User: Here are a target, demethyldecarbamoylnovobiocin O-methyltransferase from Actinomycetota, and an 81-residue minibinder. How does the binder sit?

Target: MRLGRNLGDHPHDVLKYVLDKNPQGHAVEFGVYKGTTLALIAEHMPVTGFDSGQGLPEDWRPGFGKGRFAWKQPPAVPNADLVIGMFADTLPTWSPPDTLGLVHIDCDLYSSTVTVLRYLEPYLLPGCWIVFDEYHGYPGAEEHEAKAWAEFKDRTGIKTRVHGHGPEQLAIRVE

Starting design: NEEEKKIEQIPMLFRSIAILLRRIRRILKKGNLTEADKRLIALLIRIIFKVIKRIRRVIAQLFRANGLPFEFDDDDDDDDQ

The two are predicted to dock like this:
């Protein structure tokens, strides 16, 4: 099953499916923007969100150029921690306060996803859920999160299972 | 149910320890450890301790849910002797 079953047509249905499985430990989200999904995760488990606040570090696709999604000010998300800065600047000295139960990758770009996966690799242990927000379902998707993930699997030999998908999202669990 | 989900965690947490120990062993077996190697080993060890802490919490939760005393963390001053 390449994408698994369809978990719903709403962009948040995949994340909600995973949260309903009650992931244990700490959650991380890469790409916070207005904080909608960060707040959703925070209702279920402790979570840290990562965002530069400066938007996309480079052009992604037509209509979504460098600087898109920048903040005027950080979102207010009760019960969530927020780490502000570029991933390459914040992740080298950060570690989760508990085992990781959920990794929400919502950073769009191949380069951002490669960086995130590199630093998270030692924490991606059996039982950890990974949700990609822009894995498939749009023109050029194969060049971004999906490409980074495929290369990561090939390099590390990590064992995972696909659980399902949404319009652009994919849910995976480490085994 | 919540208890079943907690019980299902335990084998995965022990697998996580085994994975982390194998990674440490591979680094040690190559010899001539660089400073980066030493930092990675230290990180993997810290992650092992986080996994152990999770195991202890899950066991404590299961004991409390079943009416069993679990005093190791809360009253770890067996000074009540």
């Amino acid at each position: 099953m390449r994408l698994g079953r369809n978990l719903g047509d709403h962009p948040h249905d995949v994340l909600k499916y995973v949260l309903d499985k009650n992931p244990q430990g700490h959650a991380v989200e890469f790409g916070v923007y207005k904080g909608t999904t960060l707040a959703l995760i925070a209702e279920h488990m402790p979570v840290t969100g990562f965002d530069s606040g400066q938007g996309l570090p480079e052009d992604w696709r037509p209509g979504f150029g460098k600087g898109r999604f920048a903040w005027k000010q950080p979102p207010a998300v009760p019960n969530a921690d927020l780490v502000i800065g570029m991933f390459a600047d914040t992740l080298p000295t950060w570690s989760p306060p508990d085992t990781l139960g959920l990794v929400h990758i919502d950073c769009d770009l191949y380069s951002s996803t490669v960086t995130v996966l590199r630093y998270l690799e030692p924490y991606l242990l059996p039982g950890c859920w990974i949700v990609f927000d822009e894995y498939h379902g749009y023109p050029g998707a194969e060049e971004h999160e999906a490409k980074a993930w495929a290369e990561f699997k090939d390099r590390t030999g990590i064992k995972t299972r696909v659980h399902g998908h949404g319009p652009e999202q994919l849910a995976i669990r480490v085994e | 149910n919540e208890e079943e989900k907690k019980i299902e965690q335990i084998p995965m947490l022990f697998r996580s320890i085994a994975i982390l120990l194998r990674r440490i062993r591979r680094i040690l077996k190559k010899g001539n450890l660089t400073e980066a190697d030493k930092r990675l080993i230290a990180l993997l060890i810290r992650i092992i301790f986080k996994v152990i802490k999770r195991i202890r919490r899950v066991i404590a939760q299961l004991f409390r849910a079943n009416g069993l005393p679990f005093e190791f963390d809360d009253d770890d001053d067996d000074d009540d002797q």

Advisor: All structures and outcomes here come from computed models, not measurements. The binder uses two helices. On the first, E2 hydrogen-bonds to target N22, Q9 rests against Q24, and M12, R15, S16, I19 and L20 cover the target's L125–G127 stretch. On the second, L43 and I47 meet target P122, V51 meets T99, K50 hydrogen-bonds to the P96 backbone, and R54 and R57 form salt bridges with D98.

User: Binder M12 packs against target P126, G127 and R173. How does binding shift, if at all, with M12D?

Advisor: Predicted binding shifts upward, making this the running best. D12 keeps the P126 and G127 contacts and forms a salt bridge with R173, while binder K5 reaches target N22. The likely benefit is a negative charge beside the arginine.

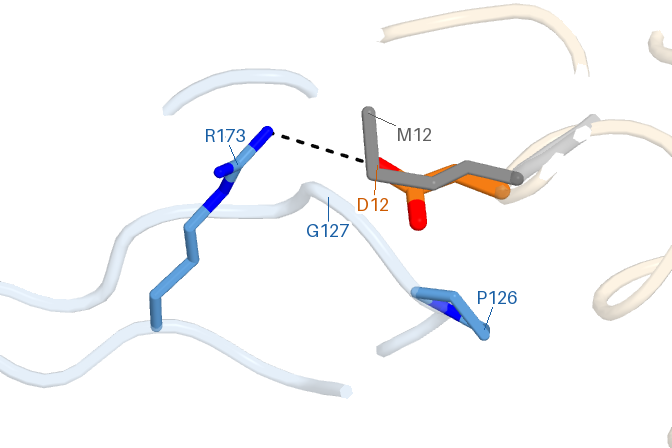
M12D beside target P126, G127 and R173, with the old side chain gray, the new one orange and target residues blue. Throughout, dashed lines are the polar contacts of just the one model drawn; some don't hold up in repeat predictions, and the text doesn't count them.

User: Binder R23 forms a salt bridge with target E121. If we make R23W, do we lose affinity?

Advisor: Yes, predicted affinity falls, so R23 stays. W23 lies against E121 and P122, but the binder's D12–G127 contact and R57–D98 bridge disappear. Here the ring's packing apparently fails to repay the lost charge pairs.

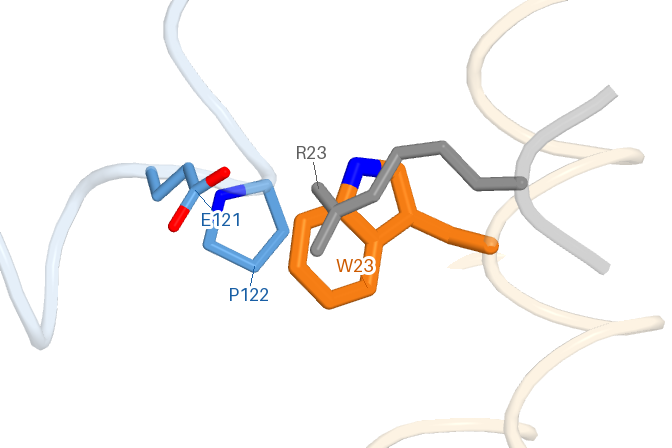
R23W with target E121 and P122.

User: R46, on the second helix, has no steady target contact. Categorise R46K: affinity-enhancing, reducing or neutral.

Advisor: Affinity-neutral in the model, and not kept. K46 also finds no steady partner, which probably explains the indifference, although binder K5 leaves target N22.

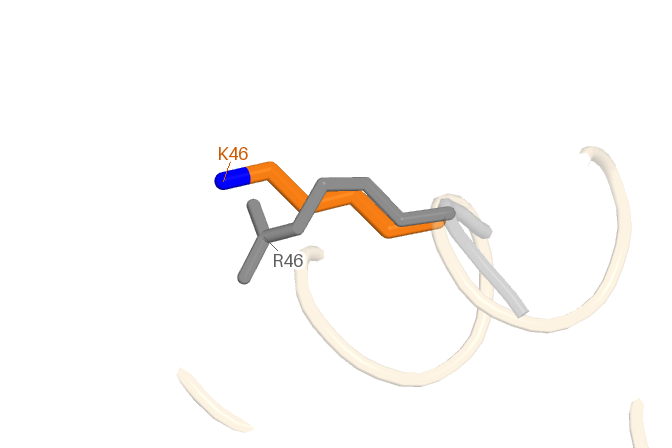
R46K, with no target residue near enough to draw.

User: Binder S16 sits against target L125. Briefly: S16L and binding?

Advisor: It is predicted to impair binding severely and is dropped. The model cannot place this variant reliably. Serine may occupy a space too tight for leucine.

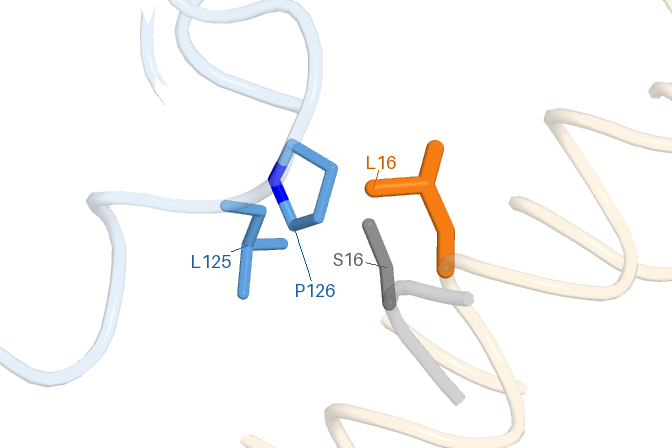
S16L with target L125 and P126.

User: Binder R23 pairs with target E121, and K50 now only grazes P96, P97 and T99. Is the interaction likely to be reinforced by R23W plus K50M?

Advisor: Yes, the prediction is that it is reinforced, and both join M12D in the running best. W23 packs against E121 and P122, and M50 against D98 and T99, while binder D12 loses target G127. Since R23W alone fares worse, K50M makes the difference in this pairing, perhaps because an uncharged, flexible chain settles better there. Whether M50 needs W23 is untested.

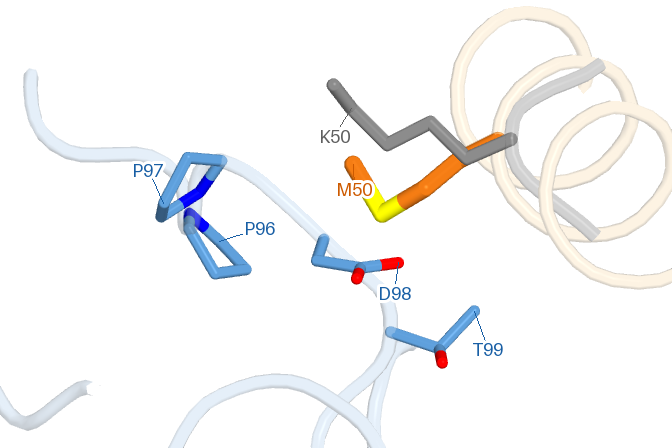
K50M with target P96, P97, D98 and T99.

User: Neither F14 nor K53 of the binder steadily touches the target. Imagine a version differing from the running best only by F14L and K53R. How does its affinity compare?

Advisor: Predicted affinity is comparable, and neither is adopted. L14 makes no steady contact, R53 just brushes target P97, and binder E2 loses its hydrogen bond to N22. Both positions seem peripheral.

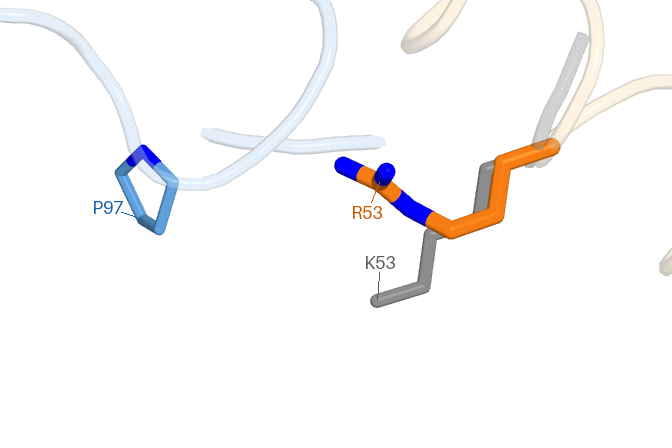
K53R with target P97.

User: Binder S16 contacts target L125, and R54 bridges to D98. Which way does binding move with S16R and R54K?

Advisor: Sharply downward in the prediction, with no dependable binding arrangement, so both are discarded. Crowding at position 16 would fit the S16L result, but R54K may contribute too.

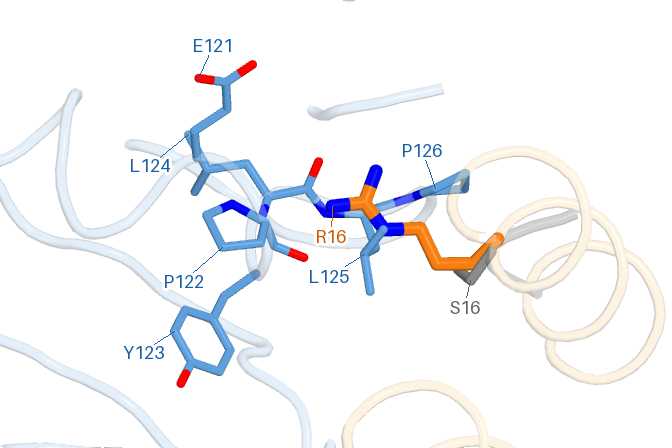
S16R overlaid on the earlier design's pose, with target E121 through P126.

User: Binder F14 has no steady target partner. Does F14L alone cost affinity?

Advisor: No, modelled affinity is kept, and the running best stands. Leucine makes no steady contact either, suggesting that the interface does not need this ring.

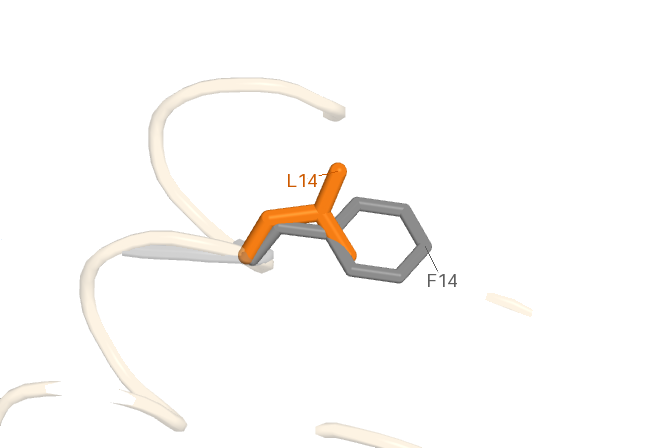
F14L, with no target residue close enough to show.

User: Binder I47 packs against target P122 and Y123. Which category fits I47V?

Advisor: It is predicted to be affinity-neutral, so I47 stays. The shorter valine keeps only Y123, but binder L43 gains target P122, M50 gains P96 and R54 gains T99. Those contacts may offset the loss.

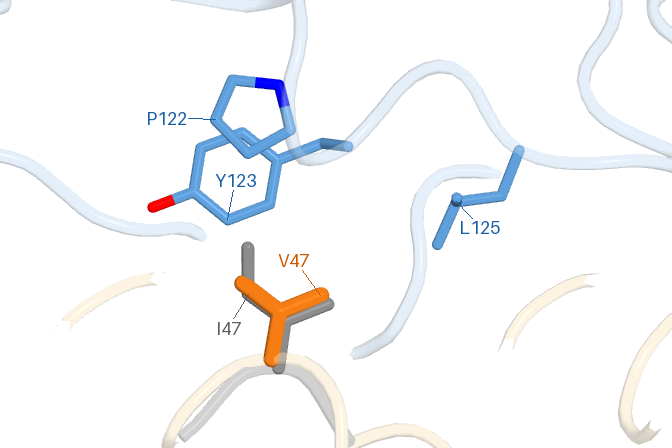
I47V with target P122, Y123 and L125.

User: Binder R46 still lacks a steady contact. Briefly: R46K on the current running best?

Advisor: No predicted effect, and it is not carried forward. K46 now hydrogen-bonds to target S95, but such a bond at the rim may add little over bonding to water.

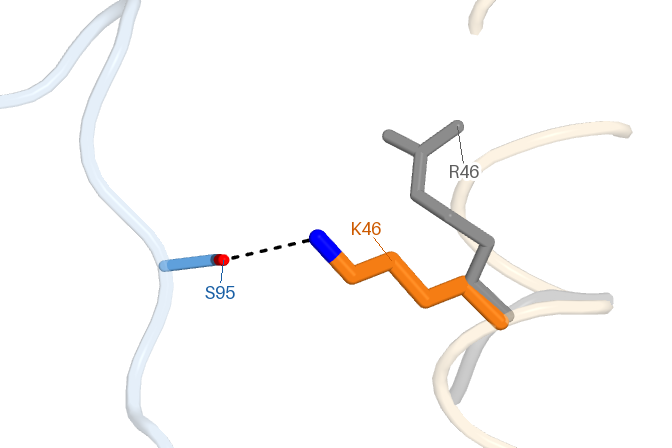
R46K with target S95.

User: Binder R57 forms a salt bridge with target D98. Is R57K likely to reinforce the interaction?

Advisor: No, the model leaves it as is, and R57 remains. Lysine preserves the bridge, and binder M50 picks up target P96. Either positive side chain seems to serve.

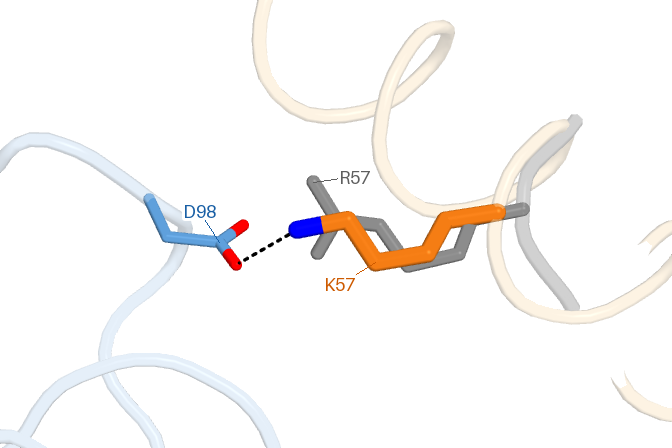
R57K with target D98.

User: Binder L20 rests on target L125, and R57 pairs with D98. Imagine changing only these, through L20F and R57A. How does affinity compare?

Advisor: Predicted affinity is far lower, and the variant is set aside. No reliable pose emerges. Phenylalanine may crowd L125 and alanine cannot form the bridge, but their effects cannot be separated.

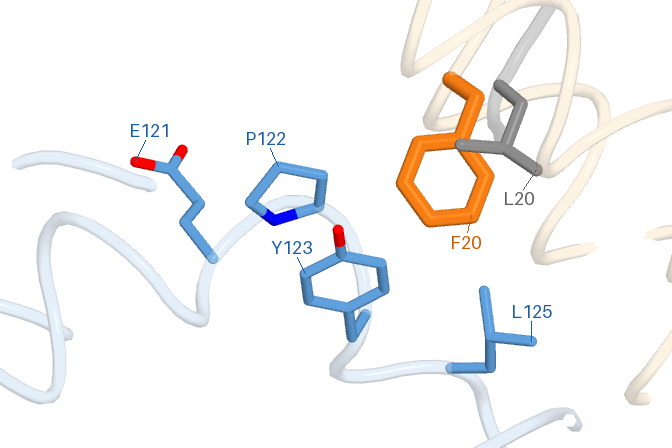
L20F with target E121, P122, Y123 and L125.

User: Binder L20 contacts target L125, while M50 lies against D98 and T99. How does binding shift with L20I and M50Y?

Advisor: Computed binding shifts steeply downward, so neither is kept. I20 still meets L125, and Y50 packs against P97 and D98 and hydrogen-bonds to the P97 backbone. However, the binder's E2–N22 bond and R57–D98 bridge vanish. Either altered shape could be unsettling the helices, and a new hydrogen bond need not mean a better interface.

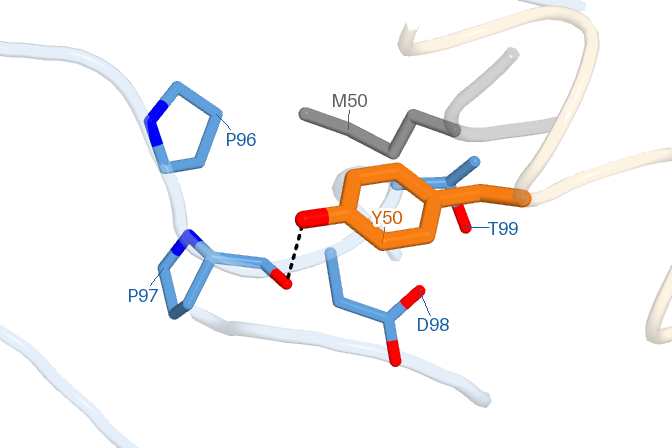
M50Y with target P96, P97, D98 and T99.

User: Binder V51 lightly touches target T99 and L125, and R57 bridges to D98. If we make V51Y and R57Y, do we lose affinity?

Advisor: Yes, predicted affinity falls greatly, and the running best is unchanged. The model finds no convincing placement. Too much bulk at 51, lost charge at 57, or both could be responsible.

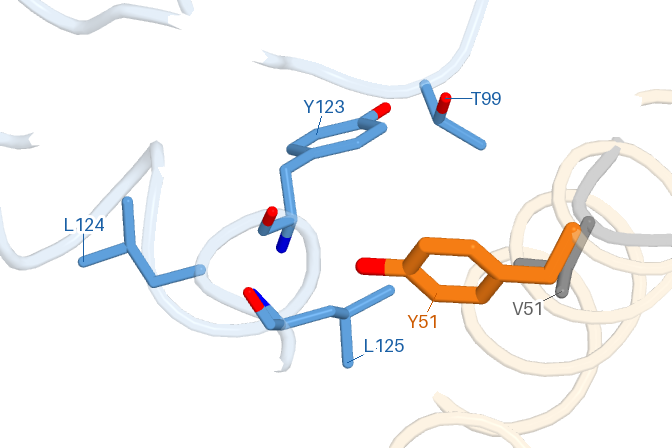
V51Y overlaid on the earlier design's pose, with target T99, Y123, L124 and L125.

User: Binder S16 meets target L125, and I19 meets P126. Categorise S16E with I19K.

Advisor: Strongly affinity-reducing in the prediction, and not adopted. E16 contacts P126 instead, and K19 only skims P126 and E175. Binder D12 and R15 lose P126, and the D12–R173 bridge breaks, although L43 gains target Y123 and M50 gains P96. Long, charged side chains probably suit this nonpolar patch poorly, though neither substitution is isolated.

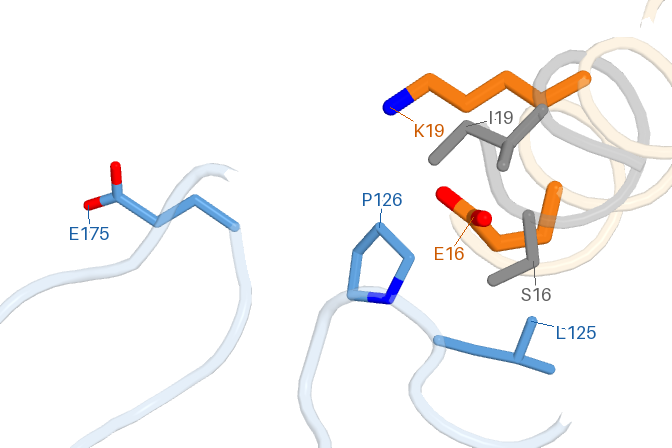
S16E and I19K with target L125, P126 and E175.

User: Binder L20 packs against target L125, and L43 grazes P122 and Y123. Briefly: L20Y plus L43G?

Advisor: The pair badly impairs predicted binding and is dropped. No trustworthy pose remains. Tyrosine may be too large, and glycine may destabilise the second helix.

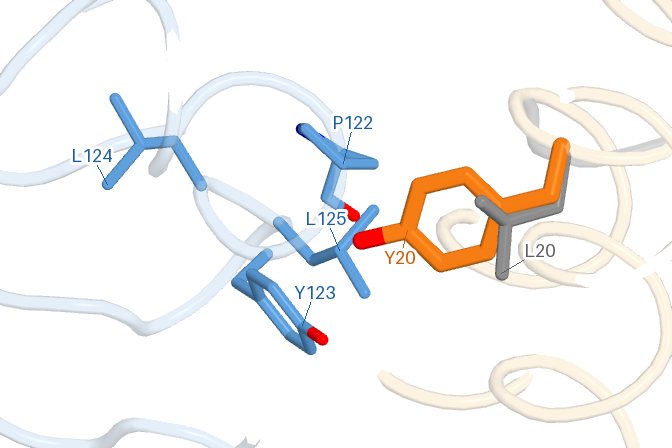
L20Y overlaid on the earlier design's pose, with target P122, Y123, L124 and L125.

User: Which design is best overall, and what does this target want?

Advisor: The best carries M12D, R23W and K50M. It has a confidently modelled interface and better predicted binding than the start.

Final design: NEEEKKIEQIPDLFRSIAILLRWIRRILKKGNLTEADKRLIALLIRIIFMVIKRIRRVIAQLFRANGLPFEFDDDDDDDDQ

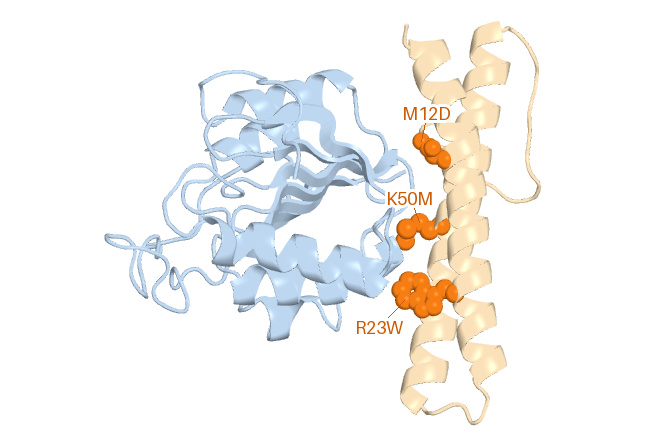
The final complex, with the target pale blue, the binder pale orange and the substituted side chains as orange spheres.

The predictions favor a close, mostly nonpolar fit over target P122, Y123, L125 and P126, flanked by charge pairs. On the binder, that means small S16, aliphatic I19 and L20, and isoleucine or valine at 47. Aspartate at 12 suits target R173, while R54 and either arginine or lysine at 57 suit D98. Methionine is favored at 50, and W23 is supported only alongside it. Positions 14, 46 and 53 tolerate the conservative substitutions tried.

The clearest thing to avoid is enlarging position 16. The predictions also disfavor variants that replace L20, put tyrosine at 50 or 51, put lysine at 19 or glycine at 43, or remove the charge at 57, although that evidence comes only from paired substitutions.